The target is a Sec20 family protein from flowering plants (Mesangiospermae), possibly a single domain of it. Its binding site lies on helices and mixes greasy side chains with polar and charged ones. The binder was a nanobody, numbered sequentially along its chain. All structures were computed, and the binding changes reflect how a prediction model judged each variant's interface, with nothing measured.

Target sequence: MDGVTQAVENLKKEWGQAVSQLDENITAIESCGKTGKGTEEANYLPRLNGSAQDALQLLKSLQFQLDLLAQQLPTFDEVQSGQATLKSWDEQYKKLRISLRNANL

Starting nanobody: QVQLQESGGGLVQPGGSLRLSCAASGLTSSIAVMSWYRQAPGKERELVATTLLQFDAPQYADSVKGRFTISRDNAKNTVSLQMNSLKPEDTAVYYCNLEAVRGGGLHSYWGQGTQVTVSS

Computed backbone of the complex, before any changes:
């Protein structure tokens, strides 16, 4: 596996980790809304939202990096597969942004 | 600890050339994007040129295509911006930016900036 292909696989791994973190943050924010706060520390919800925004920014950066890197893949089929991944990531990103907004309503 | 150092700015006449350089220290082996931005007085900061540090993948703003060339020296963790056919409109502070993904986080680093002035 060449260096470009290995780098693309690394980006996909980072994507999965960032999505998982964002999902956890969204779930935690939803739980705060349902339980009415209880005894949570004053910085809990701001920390969750800050972490969620950091994850969203990371997702945007990964999309940008994959766009640049996929152009360097060795075959036409691999370049096209990278473009399909970018499209899927864009749709997933949009859904996660909406979910975060709804969790805070 | 990543640090960025720009150099190569200065005063030049229209039609002249300058070469900016940005050296990164403390960079790990992760994929990184290095970019040049510029900000003229009263304007928003704008992307000028970008590339992956480890792979040639240059992209340029339309306003500089054909005149500016971004290049990399991976052995020195350095990117350069060759600026030819300079115009007064290119007058700005030029900033080097590095974005890297490390340990599941995004890290963005900025240089201090270097002034480019194109004037008669």
């Amino acid at each position: 596996m060449d260096g470009v292909t290995q780098a693309v696989e690394n980006l996909k791994k980072e994507w999965g980790q960032a999505v998982s973190q964002l999902d956890e943050n969204i779930t935690a924010i939803e739980s705060c809304g349902k339980t009415g706060k209880g005894t949570e520390e004053a910085n809990y919800l701001p920390r969750l939202n800050g972490s969620a925004q950091d994850a969203l920014q990371l997702l945007k950066s990964l999309q940008f990096q994959l766009d640049l890197l996929a152009q360097q893949l060795p075959t036409f089929d691999e370049v096209q597969s990278g473009q399909a991944t970018l499209k899927s990531w864009d749709e997933q990103y949009k859904k996660l942004r909406i979910s975060l907004r709804n969790a805070n309503l | 600890q990543v640090q960025l150092q720009e150099s190569g700015g200065g005063l030049v006449q229209p039609g002249g050339s300058l070469r900016l350089s940005c050296a990164a220290s403390g960079l790990t082996s992760s994929i990184a994007v290095m970019s040049w931005y510029r900000q003229a007085p009263g304007k928003e900061r704008e992307l000028v040129a970008t590339t992956l540090l480890q792979f040639d993948a240059p992209q340029y703003a339309d306003s500089v295509k054909g005149r500016f060339t971004i290049s990399r020296d991976n052995a020195k963790n350095t990117v350069s911006l060759q600026m030819n056919s300079l115009k007064p409109e290119d007058t700005a502070v030029y900033y080097c930016n590095l974005e890297a993904v490390r340990g599941g986080g995004l890290h963005s680093y900025w240089g201090q900036g270097t002034q480019v002035t194109v004037s008669s």

The first step changed the nanobody's glycine 103 to serine, glycine 105 to lysine and leucine 106 to arginine, all in CDR3. The resulting complex was predicted to be looser than with the starting sequence. Leu106 had rested against the target's Gln57, Leu58 and Ser61, while Gly105 grazed Leu58 and Gly103 had no stable partner. The variant could not be placed reliably, leaving its contacts unknown.

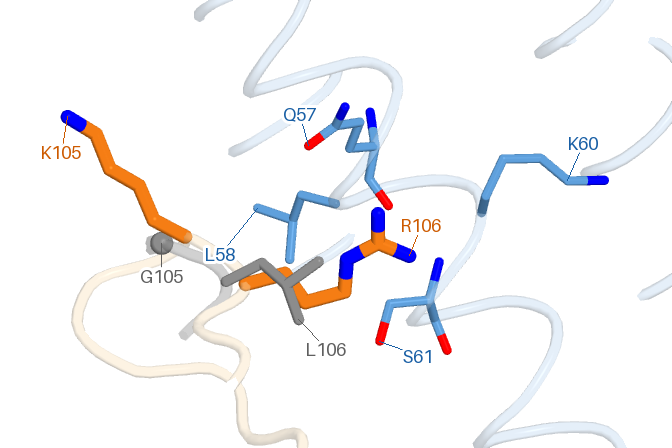
Leucine 106 to arginine and glycine 105 to lysine, overlaid on the earlier pose near target Gln57, Leu58 and Ser61, with old side chains gray, new ones orange and target residues blue. Throughout, dashed lines are the polar contacts of just the one model drawn; a bond that most other predictions lack is treated as absent in the text.

Next came phenylalanine 55 to arginine, in CDR2. Predicted affinity was compromised. The ring had covered the target's Gly3, Val4, Ala7 and Leu69, and no dependable pose emerged without it. That nonpolar patch probably offers little to a charged side chain.

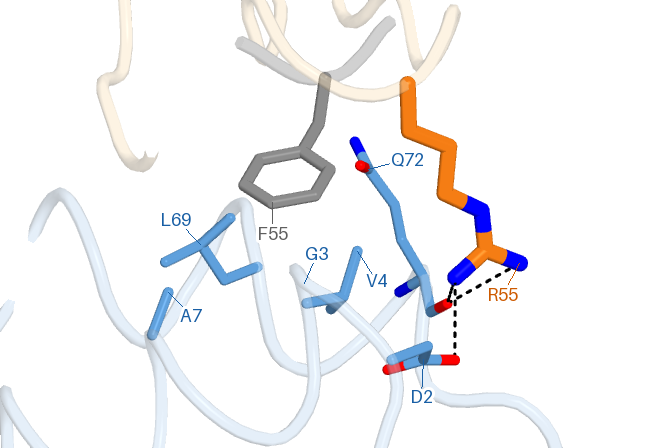
Phenylalanine 55 to arginine beside target Gly3, Val4, Ala7 and Leu69.

With valine 33 to methionine in CDR1, plus glycine 104 to leucine and glycine 105 to arginine in CDR3, the binder appeared in the model to outbind its parent. Met33 kept valine's contact with target Phe64 but dropped Gln65. Position 104 traded a backbone hydrogen bond to target Glu14 for side-chain contact with Gln17 and Leu58, and Arg105 brushed Leu58 and the oppositely charged Asp54. The binder's Thr50 also reached target Leu68. Extra buried surface may have helped, though no single replacement can take the credit. This became the parent sequence.

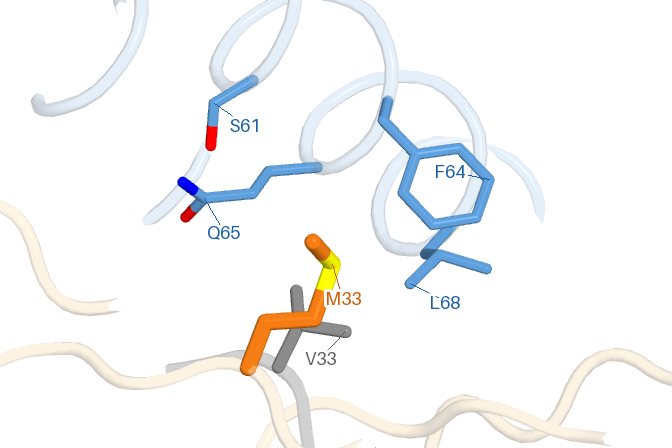
Valine 33 to methionine near target Phe64 and Gln65.

With phenylalanine 55 to tyrosine and leucine 106 to glutamate applied, predicted binding was sharply reduced. The parent's Phe55 sat on the target's nonpolar patch and its Leu106 on Ser61. The variant's position was too uncertain to show which added polar group mattered.

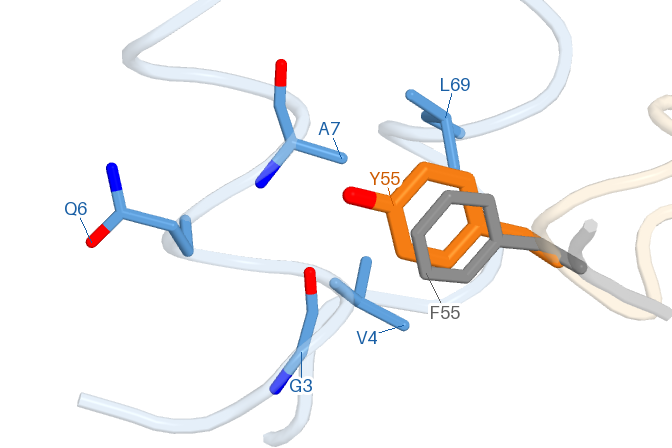
Phenylalanine 55 to tyrosine, overlaid on the earlier pose near target Gly3, Val4, Ala7 and Leu69.

The glycine 103 to serine variant was predicted to perform on par with the parent. Neither residue held a steady contact with the target, which probably left a small hydroxyl little to gain or disturb. The parent stayed.

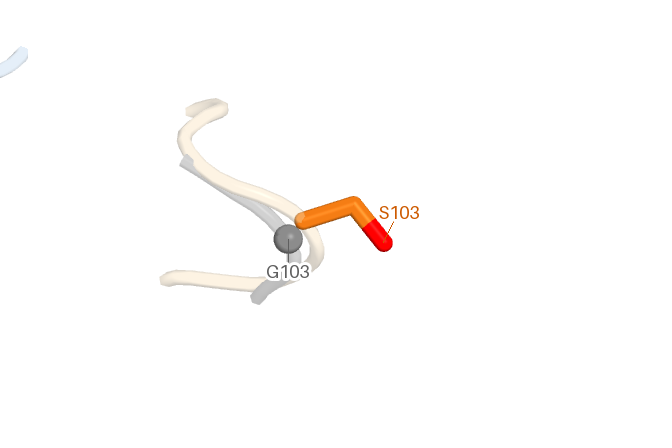
Glycine 103 to serine, with no target residue close enough to draw.

The complex bearing proline 58 to threonine in CDR2 and glutamate 99 to aspartate in CDR3 was predicted to be tighter. Thr58 just reached target Leu68, where proline had no steady contact, and the shorter Asp99 lost a faint touch on Ser61. Elsewhere, the binder's Ile31 gained target Glu14 and its Gln59 gained Phe64, while Thr50 left Leu68. With so little direct contact, the benefit may have come from loops settling differently. Both replacements entered the parent sequence.

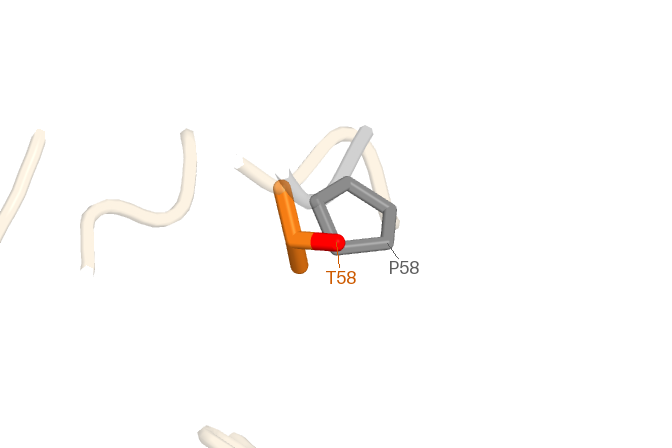
Proline 58 to threonine, with no target residue near enough to appear.

For methionine 33 to valine with leucine 52 to glycine, predicted affinity was severely compromised. Position 33 shifted from target Phe64 to Gln65. Leu52, in CDR2, had spanned the target's Gln65, Leu68 and Leu69, whereas glycine only skimmed Leu68. The binder's Phe55 also lost Gly3 and Val4, and its Asp56 lost a backbone hydrogen bond to Gln72. Removing the leucine plausibly left a hollow, though the two effects were not separated.

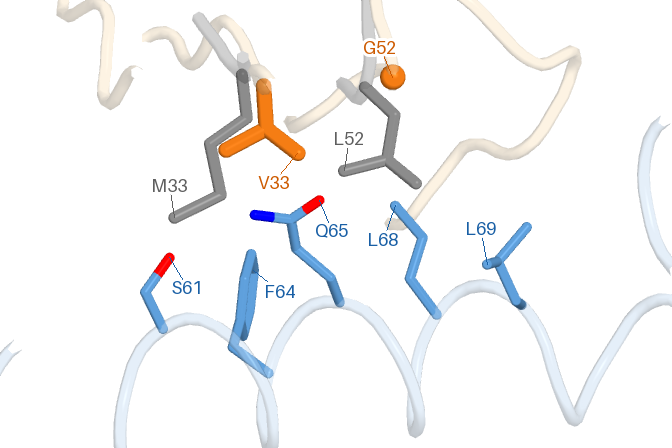
Methionine 33 to valine and leucine 52 to glycine, facing target Phe64, Gln65, Leu68 and Leu69.

With leucine 106 to phenylalanine in place, the binder was expected to underperform the parent. The ring extended contact from target Ser61 to Gln57 and Leu58, and the binder's Leu104 gained Gln21. These contacts do not explain the decline, but they show that touching more of the target need not help.

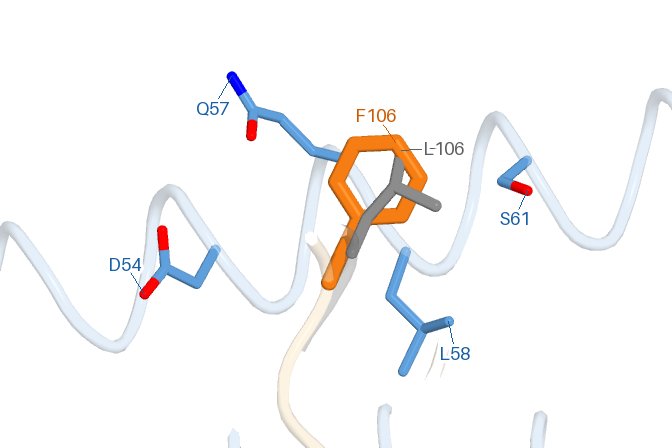
Leucine 106 to phenylalanine beside target Gln57, Leu58 and Ser61.

After leucine 104 to phenylalanine and leucine 106 to methionine, computed binding was greatly reduced. The leucines had met the target's Gln17 and Leu58, and its Ser61, respectively. No trustworthy arrangement was found for the variant. Both replacements were still hydrophobic, so shape may have been the problem.

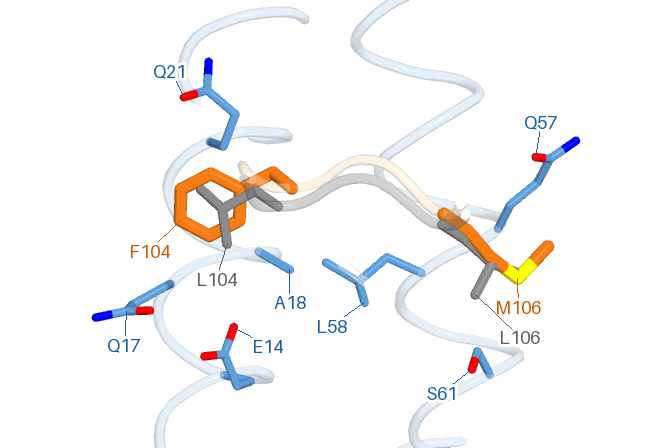
Leucine 104 to phenylalanine and leucine 106 to methionine near target Gln17, Leu58 and Ser61.

The variant with methionine 33 to threonine and leucine 106 to histidine performed worse than the parent in the prediction. Thr33 retained target Phe64, and His106 spread over Gln57, Leu58 and Ser61, as phenylalanine had. The binder's Thr50 and Ala57 gained contacts, but its Ile31, Gln59 and Arg105 lost target Glu14, Phe64 and Asp54, respectively. Those losses may have outweighed the gains.

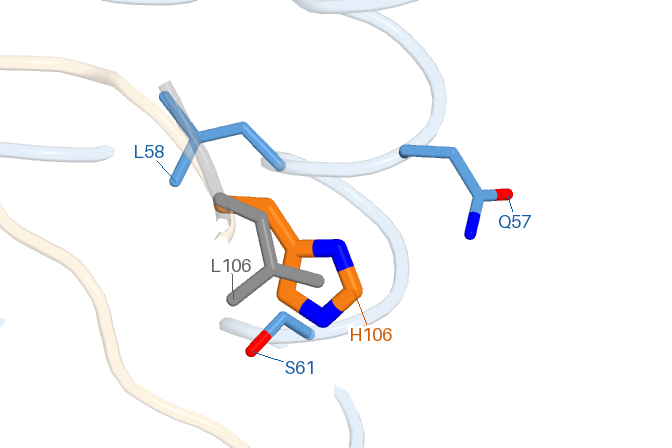
Leucine 106 to histidine against target Gln57, Leu58 and Ser61.

The complex bearing phenylalanine 55 to tyrosine alone was predicted to be much tighter. Tyrosine kept the target's Gly3, Val4 and Leu69 and exchanged Ala7 for Gln72. The binder's Gln54 took up Ala7 and its Ile31 gained Asn10 and Leu11, although Asp56 lost its hydrogen bond to Gln72. A ring with a polar tip seems suited to a greasy patch edged by glutamine. The earlier setback with tyrosine therefore probably came from the accompanying Glu106 or the different parent. Tyr55 was carried forward.

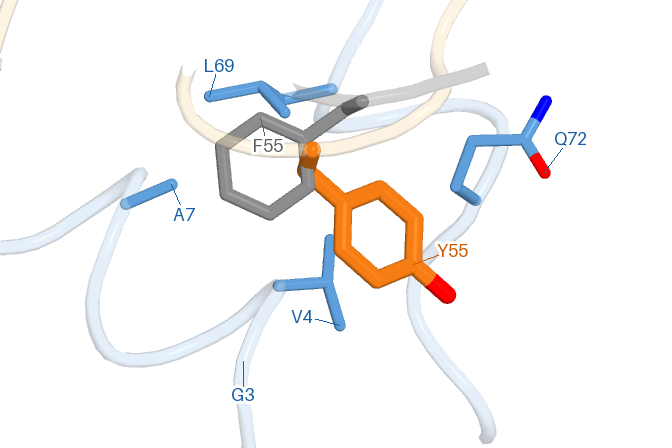
Phenylalanine 55 to tyrosine among target Gly3, Val4, Ala7, Leu69 and Gln72.

For alanine 32 to serine in CDR1 with leucine 52 to phenylalanine, modelled affinity was badly compromised. Ser32 grazed target Gln65 as alanine had, and Phe52 met the same residues as leucine. Despite new contacts from the binder's Met33, Leu47 and Tyr55, its Ile31 lost the target's Asn10, Leu11 and Glu14. Either the larger ring or the neighboring serine could have displaced it.

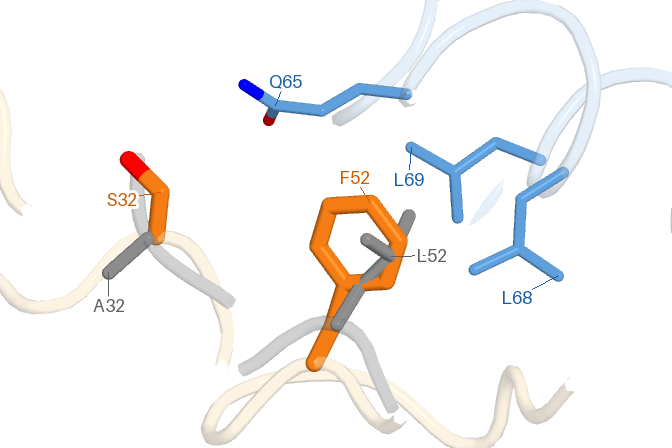
Leucine 52 to phenylalanine and alanine 32 to serine near target Gln65, Leu68 and Leu69.

With isoleucine 31 to arginine and leucine 106 to tryptophan in place, the binder was predicted to fall far short of the parent. Ile31 had nestled against target Asn10, Leu11 and Glu14, and Leu106 against Ser61. Both replacements added bulk, and one put a charge beside target Leu11, but without a credible pose the cause remained open.

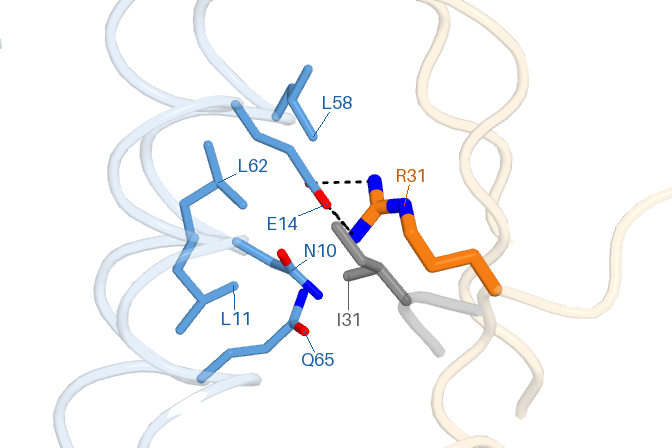
Isoleucine 31 to arginine near target Asn10, Leu11 and Glu14.

With alanine 32 to serine, methionine 33 to valine and tyrosine 55 to phenylalanine applied, expected binding dropped steeply. Ser32 lost alanine's light touch on target Gln65, Val33 met both Phe64 and Gln65, and Phe55 swapped Gln72 back for Ala7. The binder's Ile31 again lost all three partners. Undoing the favorable tyrosine probably contributed, though Ser32 was present both times Ile31 came away.

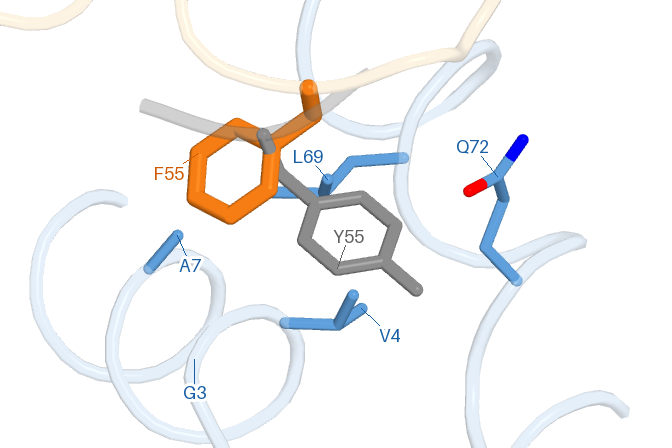
Tyrosine 55 to phenylalanine beside target Gly3, Val4, Ala7, Leu69 and Gln72.

The leucine 52 to glycine variant performed far worse than the parent in the model. With no side chain left to cover the target's Gln65, Leu68 and Leu69, the nanobody found no convincing placement. This isolated replacement supported the idea that Leu52 is a hydrophobic anchor.

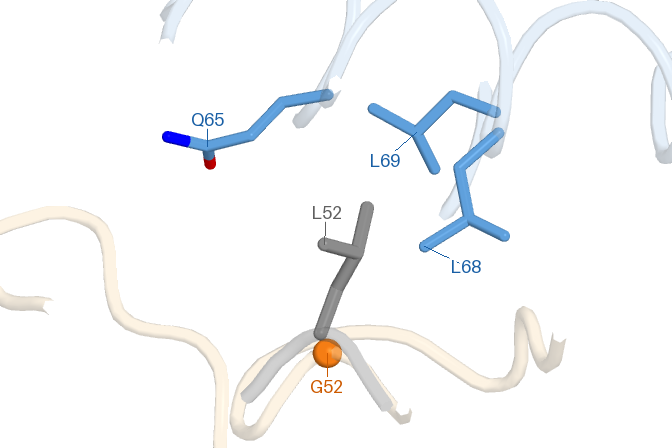
Leucine 52 to glycine opposite target Gln65, Leu68 and Leu69.

The complex bearing isoleucine 31 to leucine was predicted to be much looser. Leucine kept target Leu11 and Glu14 but lost Asn10. The binder's Gln54 lost both Ala7 and a hydrogen bond to Asn10, while Tyr55 exchanged Val4 for Ala7. Since the two side chains are isomers, isoleucine's branch near the backbone probably mattered for seating CDR1 and CDR2 together.

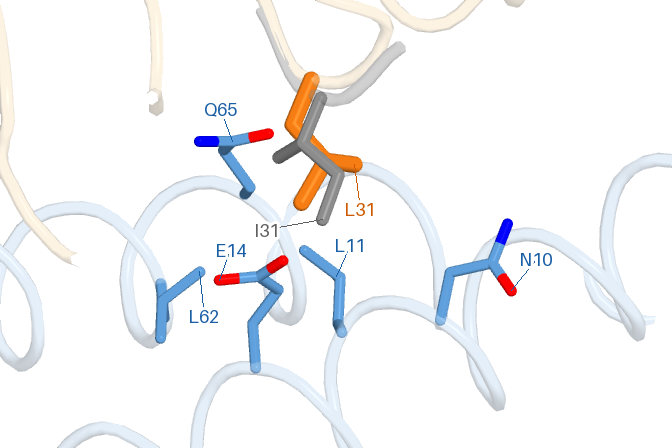
Isoleucine 31 to leucine beside target Asn10, Leu11 and Glu14.

The best design overall came from the lone tyrosine replacement and carried Met33, Tyr55, Thr58, Asp99, Leu104 and Arg105. It was predicted to bind far better than the start, with a confidently modelled interface.

Final nanobody: QVQLQESGGGLVQPGGSLRLSCAASGLTSSIAMMSWYRQAPGKERELVATTLLQYDATQYADSVKGRFTISRDNAKNTVSLQMNSLKPEDTAVYYCNLDAVRGLRLHSYWGQGTQVTVSS

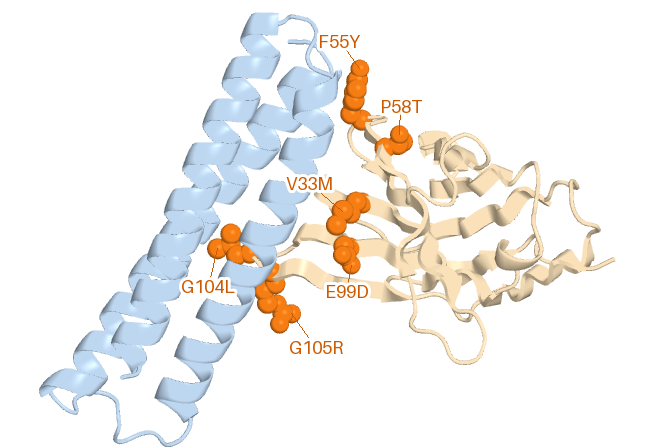
The whole final complex, with the target pale blue, the binder pale orange and side chains that differ from the start as orange spheres.

Against this target, the predictions favor nonpolar side chains of particular shapes, bordered by polar ones. The best-supported choices are isoleucine at binder position 31 against target Asn10, Leu11 and Glu14, leucine at 52 over Gln65, Leu68 and Leu69, and tyrosine at 55 between Gly3, Val4, Leu69 and Gln72. Around them, the binder's Gln54 hydrogen-bonds to target Asn10, and its Met33, Thr50 and Gln59 cover Phe64. In CDR3, the favored set puts Val101 on target Glu14 and Leu58, Leu104 on Gln17 and Gln21, Arg105 by Asp54 and Leu106 on Ser61. Met33, Thr58, Asp99, Leu104 and Arg105 were favored only in groups.

The predictions argue against stripping the side chain from 52, placing arginine at 55, or making even a conservative swap to leucine at 31. Every variant that replaced Leu106 also fared worse, although only phenylalanine was tested alone. Extra contacts were a poor guide, and the model preferred designs that kept these anchors seated together.